# Fitting a Minibinder to a Knr4/Smi1-like Protein

The surface covered by this binder combines a helical stretch, parts of a few strands and the neighbouring loops. It belongs to a Knr4/Smi1-like domain-containing protein from Wenjunlia tyrosinilytica. The 64-residue minibinder meets it mainly with its first and third helices.

Target sequence: MFRSLASARGQLRGMSVWTVGSANTLKVLRLVAPPERREWAAVDWAAVERQVGLRLPADYKELVGVYGAGCFGEYLHLYQPCAAWRELDLVHQVEQGLSSLRFLRDAGALVPYRVEDPADLVPFGRAENGDECYWRRTGVEPDEWTVVVGDARGDRWTEFDGGLAEFVLGVLAASSSIAFNPY

Starting binder: MTIEEFLKRARKLVKLIRKAKTEEEKEKIFKEFEKLWEEFKKENPFFSKMFKKIYYFVQRLAEE

Computed backbone of the complex, before any changes:
Amino acid sequence: MFRSLASARGQLRGMSVWTVGSANTLKVLRLVAPPERREWAAVDWAAVERQVGLRLPADYKELVGVYGAGCFGEYLHLYQPCAAWRELDLVHQVEQGLSSLRFLRDAGALVPYRVEDPADLVPFGRAENGDECYWRRTGVEPDEWTVVVGDARGDRWTEFDGGLAEFVLGVLAASSSIAFNPY
Amino acid sequence: MTIEEFLKRARKLVKLIRKAKTEEEKEKIFKEFEKLWEEFKKENPFFSKMFKKIYYFVQRLAEE
Repeated sequence: MFRSLASARGQLRGMSVWTVGSANTLKVLRLVAPPERREWAAVDWAAVERQVGLRLPADYKELVGVYGAGCFGEYLHLYQPCAAWRELDLVHQVEQGLSSLRFLRDAGALVPYRVEDPADLVPFGRAENGDECYWRRTGVEPDEWTVVVGDARGDRWTEFDGGLAEFVLGVLAASSSIAFNPY
Repeated sequence: MTIEEFLKRARKLVKLIRKAKTEEEKEKIFKEFEKLWEEFKKENPFFSKMFKKIYYFVQRLAEE
């Protein structure tokens, strides 16, 4: 039995619209309804953060808590803290995602970010076309981190000057389907 | 196959492609990489989309 409820900001107090503090997360909620059911058991974010070794952005915790596993705009999948499959688990992906980038850098690909400790990037999701989505650690506070997308088919890296929830808004705005499809 | 095993075997094949002197040699080695890739993909279907960047990189390397 997990004692998961004591550790994280507002998210452990029941994931309702009332507990969502991020302005951009509220904008996502206005565009797409969350699934009818949410898991009642809250994520133990303190335990997740200890496993990853760093604090995580509030908007990520809010989006995961409200929507769970699924796909935004038929494009973006967020890694989950308690995924049934290790391949979708945030902690596992953080470790493996950097191993992939270190392989590519050592093999001669353009990886213009630090991928050794302290790393510049933290993986948070993937796109349907195979692009990889990362936070860029642009400051000490996770809420200031921005988004970087690594192109699947080449050496292109795209920087988005905004946080995760703002990036999700962009994905939804650019999508022909303003939707969230749960797994 | 684990992700670590995949990366280890992939690294060896990249080194072989870089040493290859002819397009025929590169093509043979890339076919070995494709066999490795299919085995990895079969056992790790969720990761195959993440690791597509590696696949496309090795493909480009073999075509140089």

All structures here, and all verdicts on whether binding rises, falls or holds, come from computation rather than measurement. Each step mutates the parent, meaning the best design so far, and is compared with it. Mutations are always in the binder.

## Step 1: M50F and F57Y

Q: Is the M50F/F57Y variant predicted to bind worse than the parent?

A: Yes, far worse. In the parent's third helix, Met50 rests on target Gln93, and Phe57 lies across target Leu104 and Ala107 to Ala109. The variant cannot be placed reliably, so neither substitution can be singled out.

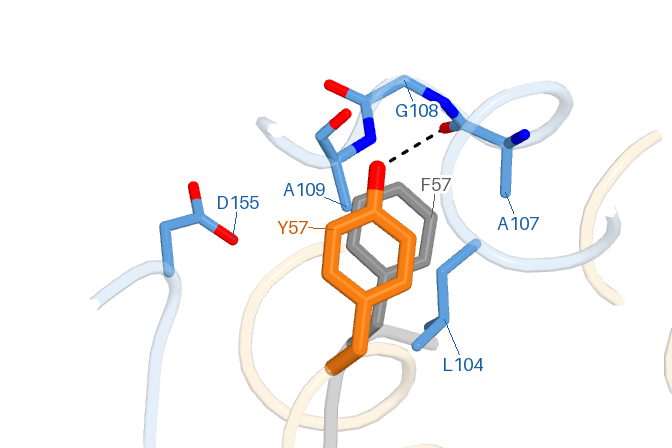
F57Y near target Leu104 and Ala107 to Ala109, with the old side chain gray, the new one orange and target residues blue. The close-ups each come from a single predicted structure, whose polar contacts are dashed; the text follows the consensus of the predictions, so the two can differ.

## Step 2: I3L and L7A

Q: Is the I3L/L7A variant predicted to be the better binder?

A: No, it is far worse. In the first helix, Ile3 meets target Gln96, while Leu7 covers target Ser99 and Phe103. Alanine offers less hydrophobic surface, but without a dependable model of the variant, that explanation is a guess.

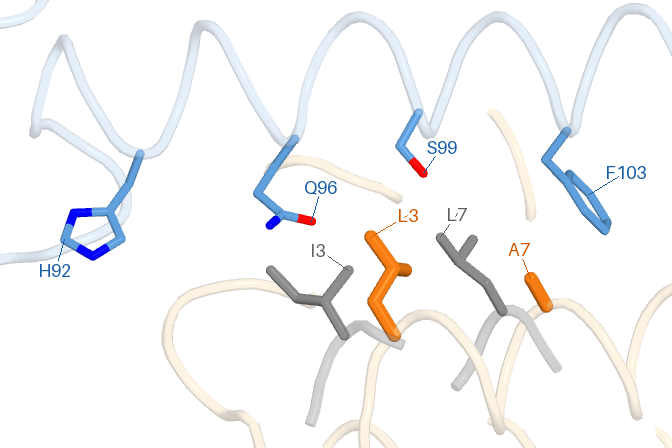
I3L and L7A near target Gln96, Ser99 and Phe103.

## Step 3: R11A and F47A

Q: How do R11A and F47A change predicted binding?

A: They boost it. Arg11 leans on target Phe103, and Phe47 on target Glu87 and Gln93, whereas the alanines only graze Phe103 and Glu87. Reduced contact does not explain the gain, though a phenyl ring may be poorly suited to such polar neighbours. Both mutations enter the parent.

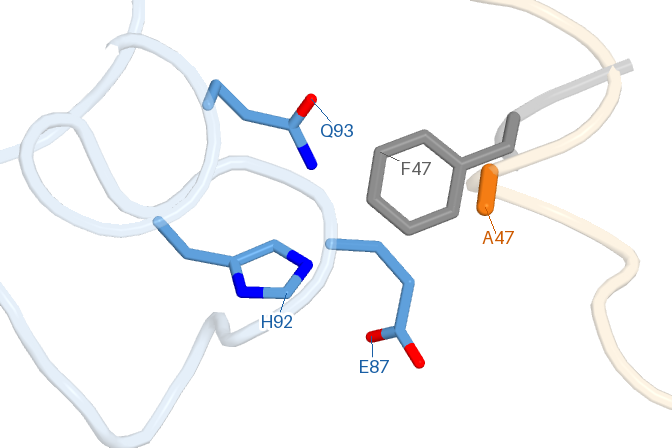
F47A near target Glu87, His92 and Gln93.

## Step 4: F51L

Q: Does F51L weaken predicted binding?

A: Yes, it does. Phe51 sits against target Ser100, which leucine hardly reaches. New contacts from binder Val14 and Met50 do not compensate, suggesting that an aromatic ring fills this space better.

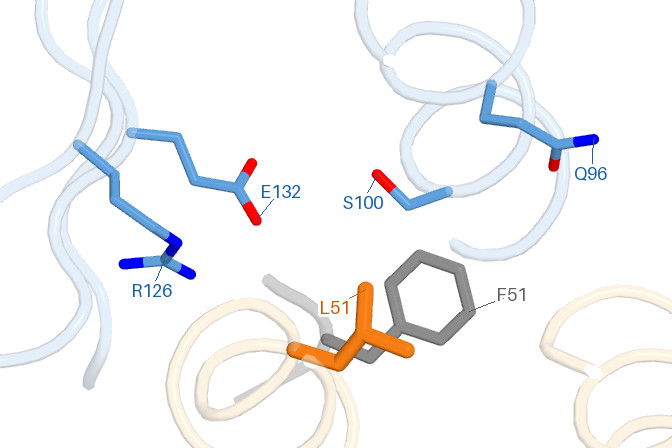
F51L near target Gln96 and Ser100.

## Step 5: R18K and K53Q

Q: With R18K and K53Q, is modelled binding tightened or loosened?

A: Greatly loosened, by the look of it. Lys18 keeps the arginine's hydrogen bond to the backbone of target Ala107. Lys53 bonds to the backbone of target Asp151 and Gly154, while Gln53 uses Gly150 and Asp151. Binder Tyr56 also loses its bond to target Arg153. The disturbance centres on this loop, although neither mutation is tested alone.

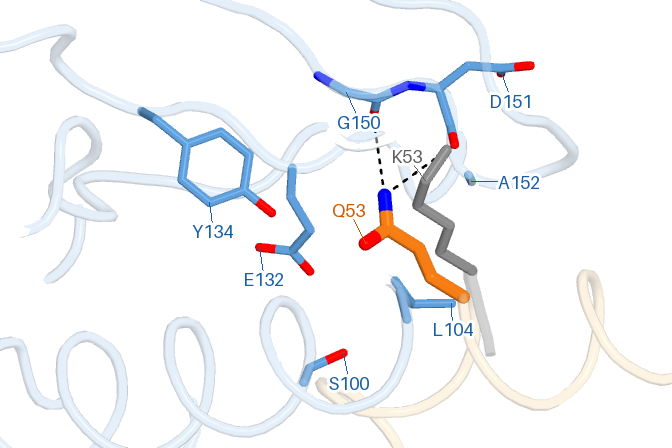
K53Q near target Leu104, Gly150, Asp151 and Ala152.

## Step 6: L16E and F51Y

Q: Is the L16E/F51Y variant expected to bind worse than the parent?

A: No, they are comparable. Position 16 stays clear of the target with either residue. Tyr51 keeps a ring and trades contact with target Ser100 for a hydrogen bond to target Gln93. The pair brings no net gain, and the parent stays.

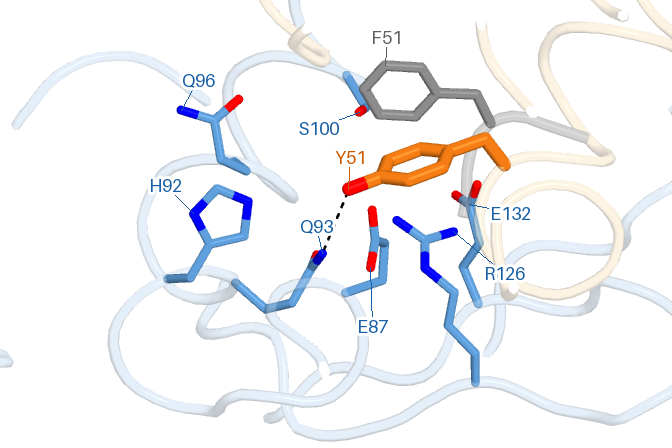
F51Y near target Gln93, Gln96 and Ser100.

## Step 7: K52N and F57L

Q: Is the K52N/F57L variant predicted to be the better binder?

A: No, it is much worse. Lys52 only brushes target Ala152, and asparagine makes no lasting contact. Leu57 keeps target Leu104 but gives up Ala107 to Ala109, and binder Lys53, Ile54 and Tyr56 lose contacts too. The missing ring is the likelier cause, since its broad face can cover a run of small residues.

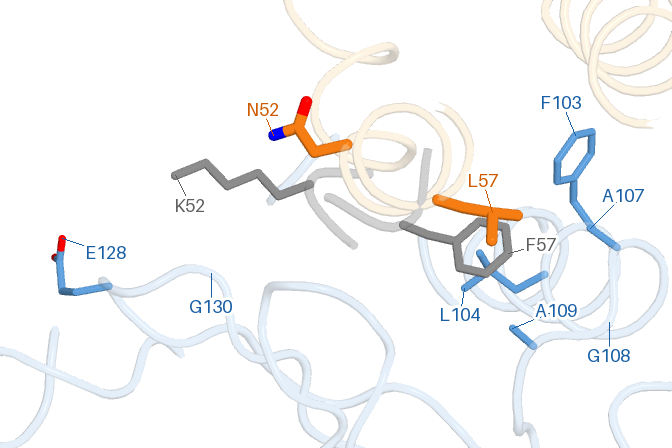
F57L and K52N near target Leu104, Ala107 to Ala109 and Glu128.

## Step 8: V14L and F46Y

Q: What do V14L and F46Y do to predicted binding?

A: They erode it. Leu14 reaches target Phe103 and Ala107 more fully than valine, but Tyr46 largely loses the phenylalanine's contact with target Glu87. Binder Lys53 and Phe57 each drop a contact, so the added bulk may shift the third helix.

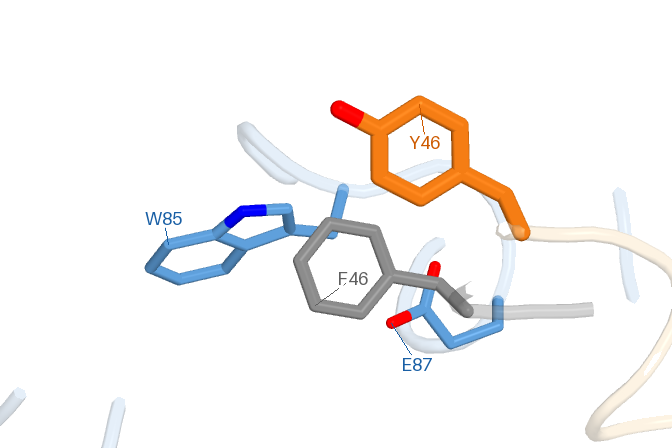
F46Y near target Trp85 and Glu87.

## Step 9: L7W

Q: Does L7W weaken computed binding?

A: Yes, severely. Leu7 touches target Phe103, and tryptophan adds target Ser99 and Ser100. More contact need not mean a better fit: the large indole may crowd the meeting of the helices.

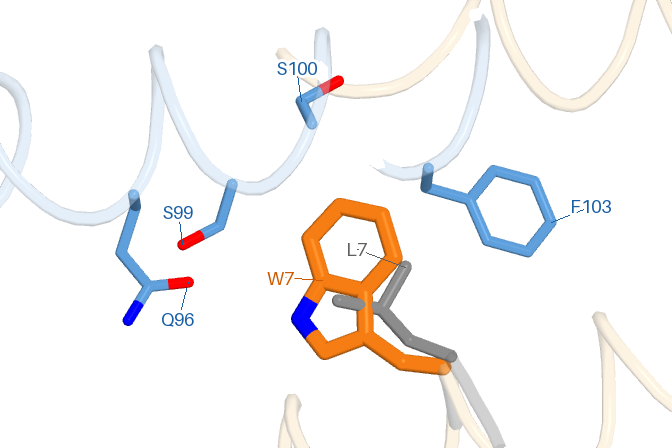
L7W near target Ser99, Ser100 and Phe103.

## Step 10: I3V and I54T

Q: With I3V and I54T, is predicted binding tightened or loosened?

A: Loosened, it seems. Val3 scarcely reaches target Gln96, which isoleucine contacts. Ile54 spans target Ser100, Phe103 and Leu104, but the smaller, polar threonine keeps only Phe103. Either loss of nonpolar surface could be responsible.

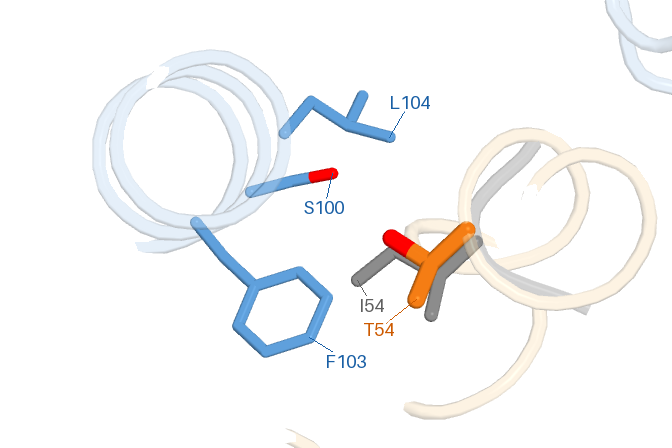
I54T near target Ser100, Phe103 and Leu104.

## Step 11: K53H

Q: Is the K53H variant predicted to bind worse than the parent?

A: Yes, by a wide margin. Lys53 runs past target Leu104 and Ala152 to bond with the loop's backbone. The histidine variant has no trustworthy placement, so the cause is uncertain, though its ring may fit this space poorly.

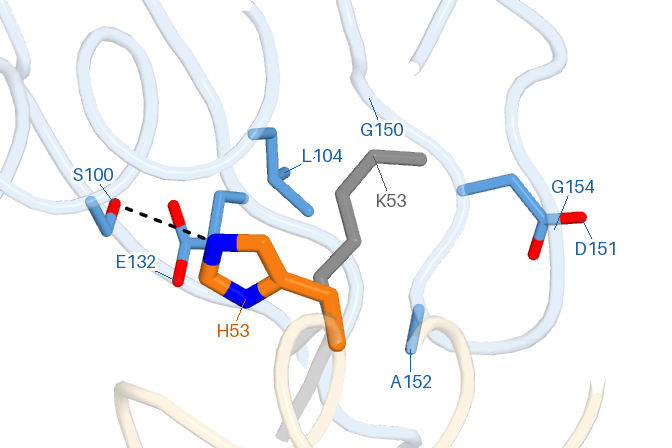
K53H near target Leu104, Asp151, Ala152 and Gly154.

## Step 12: F46D

Q: Is the F46D variant predicted to be the better binder?

A: Yes, it is. Phe46 lies against target Glu87, whereas aspartate contacts target Arg86. The positive arginine may offset the like charge of nearby Glu87. Binder Met50 also gains contacts with target Glu87, His92 and Gln96. F46D joins the parent.

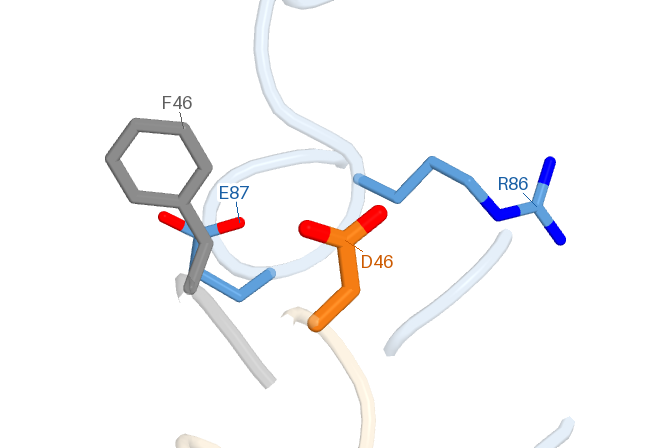
F46D near target Arg86 and Glu87.

## Step 13: M50S and F51Y

Q: How do M50S and F51Y affect predicted binding?

A: They boost it. Met50 rests among polar target residues, while Ser50 hydrogen-bonds to target Gln93, Gln96 and Arg126, and through its backbone to Ser100. Tyr51 keeps the ring's contacts with target Ser99 and Ser100, adds Gln96 and bonds to Ser99. Hydroxyls plausibly suit this polar patch, but the credit belongs to the pair. Both are carried forward.

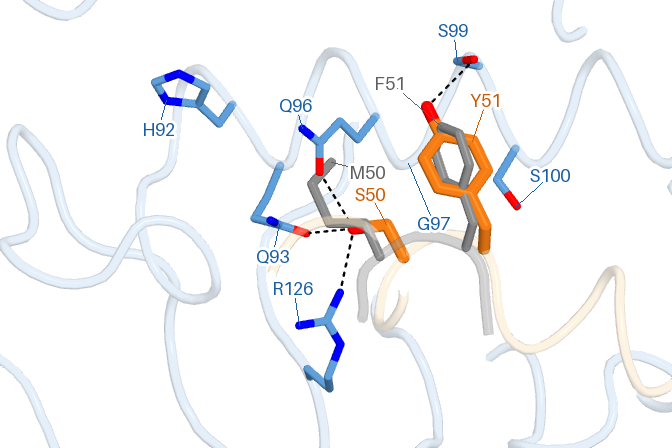
M50S and F51Y near target Gln93, Gln96, Ser99, Ser100 and Arg126.

## Step 14: S50A and K53P

Q: Do S50A and K53P weaken predicted binding?

A: No, it looks unaffected. Ala50 loses the serine's side-chain hydrogen bonds but keeps the backbone bond to target Ser100. Lys53 now lies against target Ala152 and Gly154, while proline only skims the surface. The contacts do not explain this tolerance, which suggests that small size at position 50 matters more than the hydroxyl. The parent is retained.

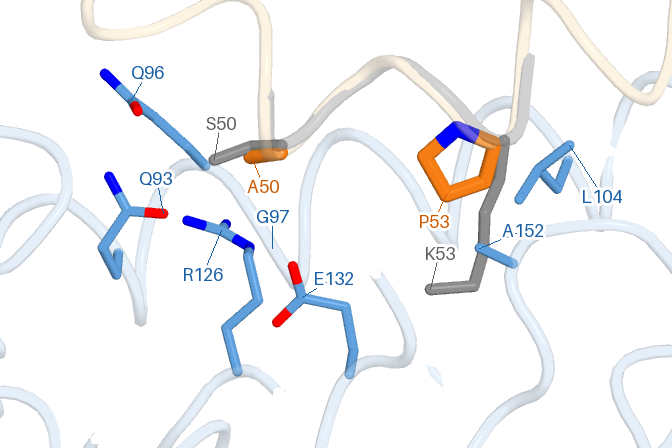
S50A and K53P near target Gln93, Gln96, Arg126 and Ala152.

## Step 15: A10L

Q: With A10L, is modelled binding tightened or loosened?

A: Sharply loosened, apparently. Both residues touch target Phe103, but with leucine, binder Tyr51 loses its packing against target Ser99 and binder Lys53 rearranges. There is probably little spare room beside Phe103.

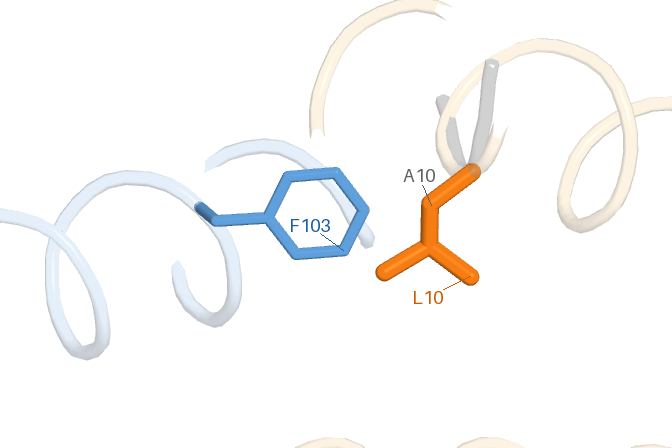
A10L beside target Phe103.

## Step 16: R18Y

Q: Is the R18Y variant expected to bind worse than the parent?

A: No, they are about level. Tyrosine preserves the hydrogen bond to the backbone of target Ala107, so a positive charge seems unnecessary here. The parent keeps Arg18.

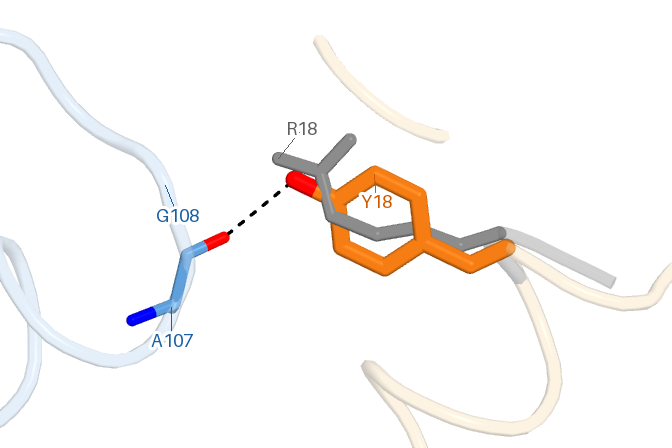
R18Y near target Ala107 and Gly108.

## Step 17: A10V and V14F

Q: Is the A10V/V14F variant predicted to be the better binder?

A: No, it is far worse. Val10 still touches target Phe103, but position 14 moves from Phe103 to target Ala107, and binder Phe57 loses target Gly108. Crowding would fit both this result and A10L, though either mutation could contribute.

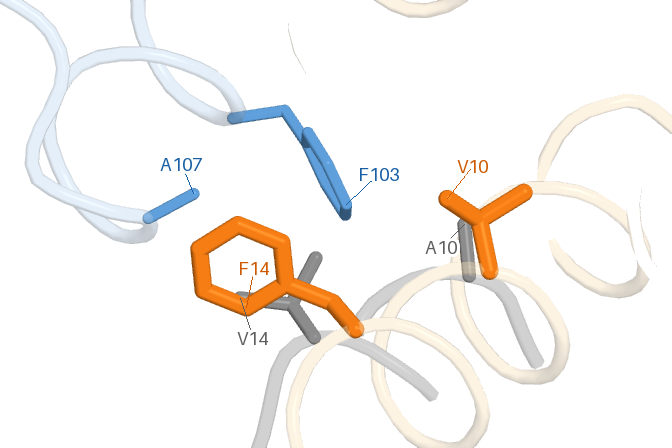
V14F and A10V near target Phe103 and Ala107.

## What this target wants

The best design comes from step 13 and carries R11A, F46D, F47A, M50S and F51Y. It is predicted to bind far better than the start, with a confidently modelled interface.

Final binder: MTIEEFLKRAAKLVKLIRKAKTEEEKEKIFKEFEKLWEEFKKENPDASKSYKKIYYFVQRLAEE

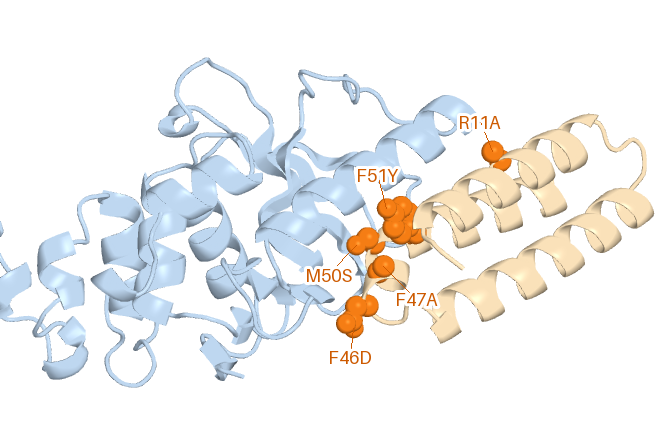
The final complex, with the target pale blue, the binder pale orange and side chains that differ from the start as orange spheres.

The predictions favor a close-fitting nonpolar cover for target Phe103 and Leu104, supplied by binder Leu7, Ala10, Ala11, Val14 and Ile54. Phe57 extends it over target Ala107 to Ala109, and Ile3 meets target Gln96.

Toward the target's polar patch, they favor aspartate at binder position 46, small residues at 47 and 50, and an aromatic ring at 51, preferably tyrosine when paired with Ser50. At the edges, position 18 accepts arginine or tyrosine as a hydrogen-bond donor. Binder Lys49 and Arg60 form salt bridges with target Glu87 and Asp155, although neither is varied.

They disfavor tryptophan at 7, leucine at 10 or 51, and histidine at 53. On the weaker evidence of paired mutations, they also discourage enlarging Val14, shrinking Ile54 or replacing Phe57.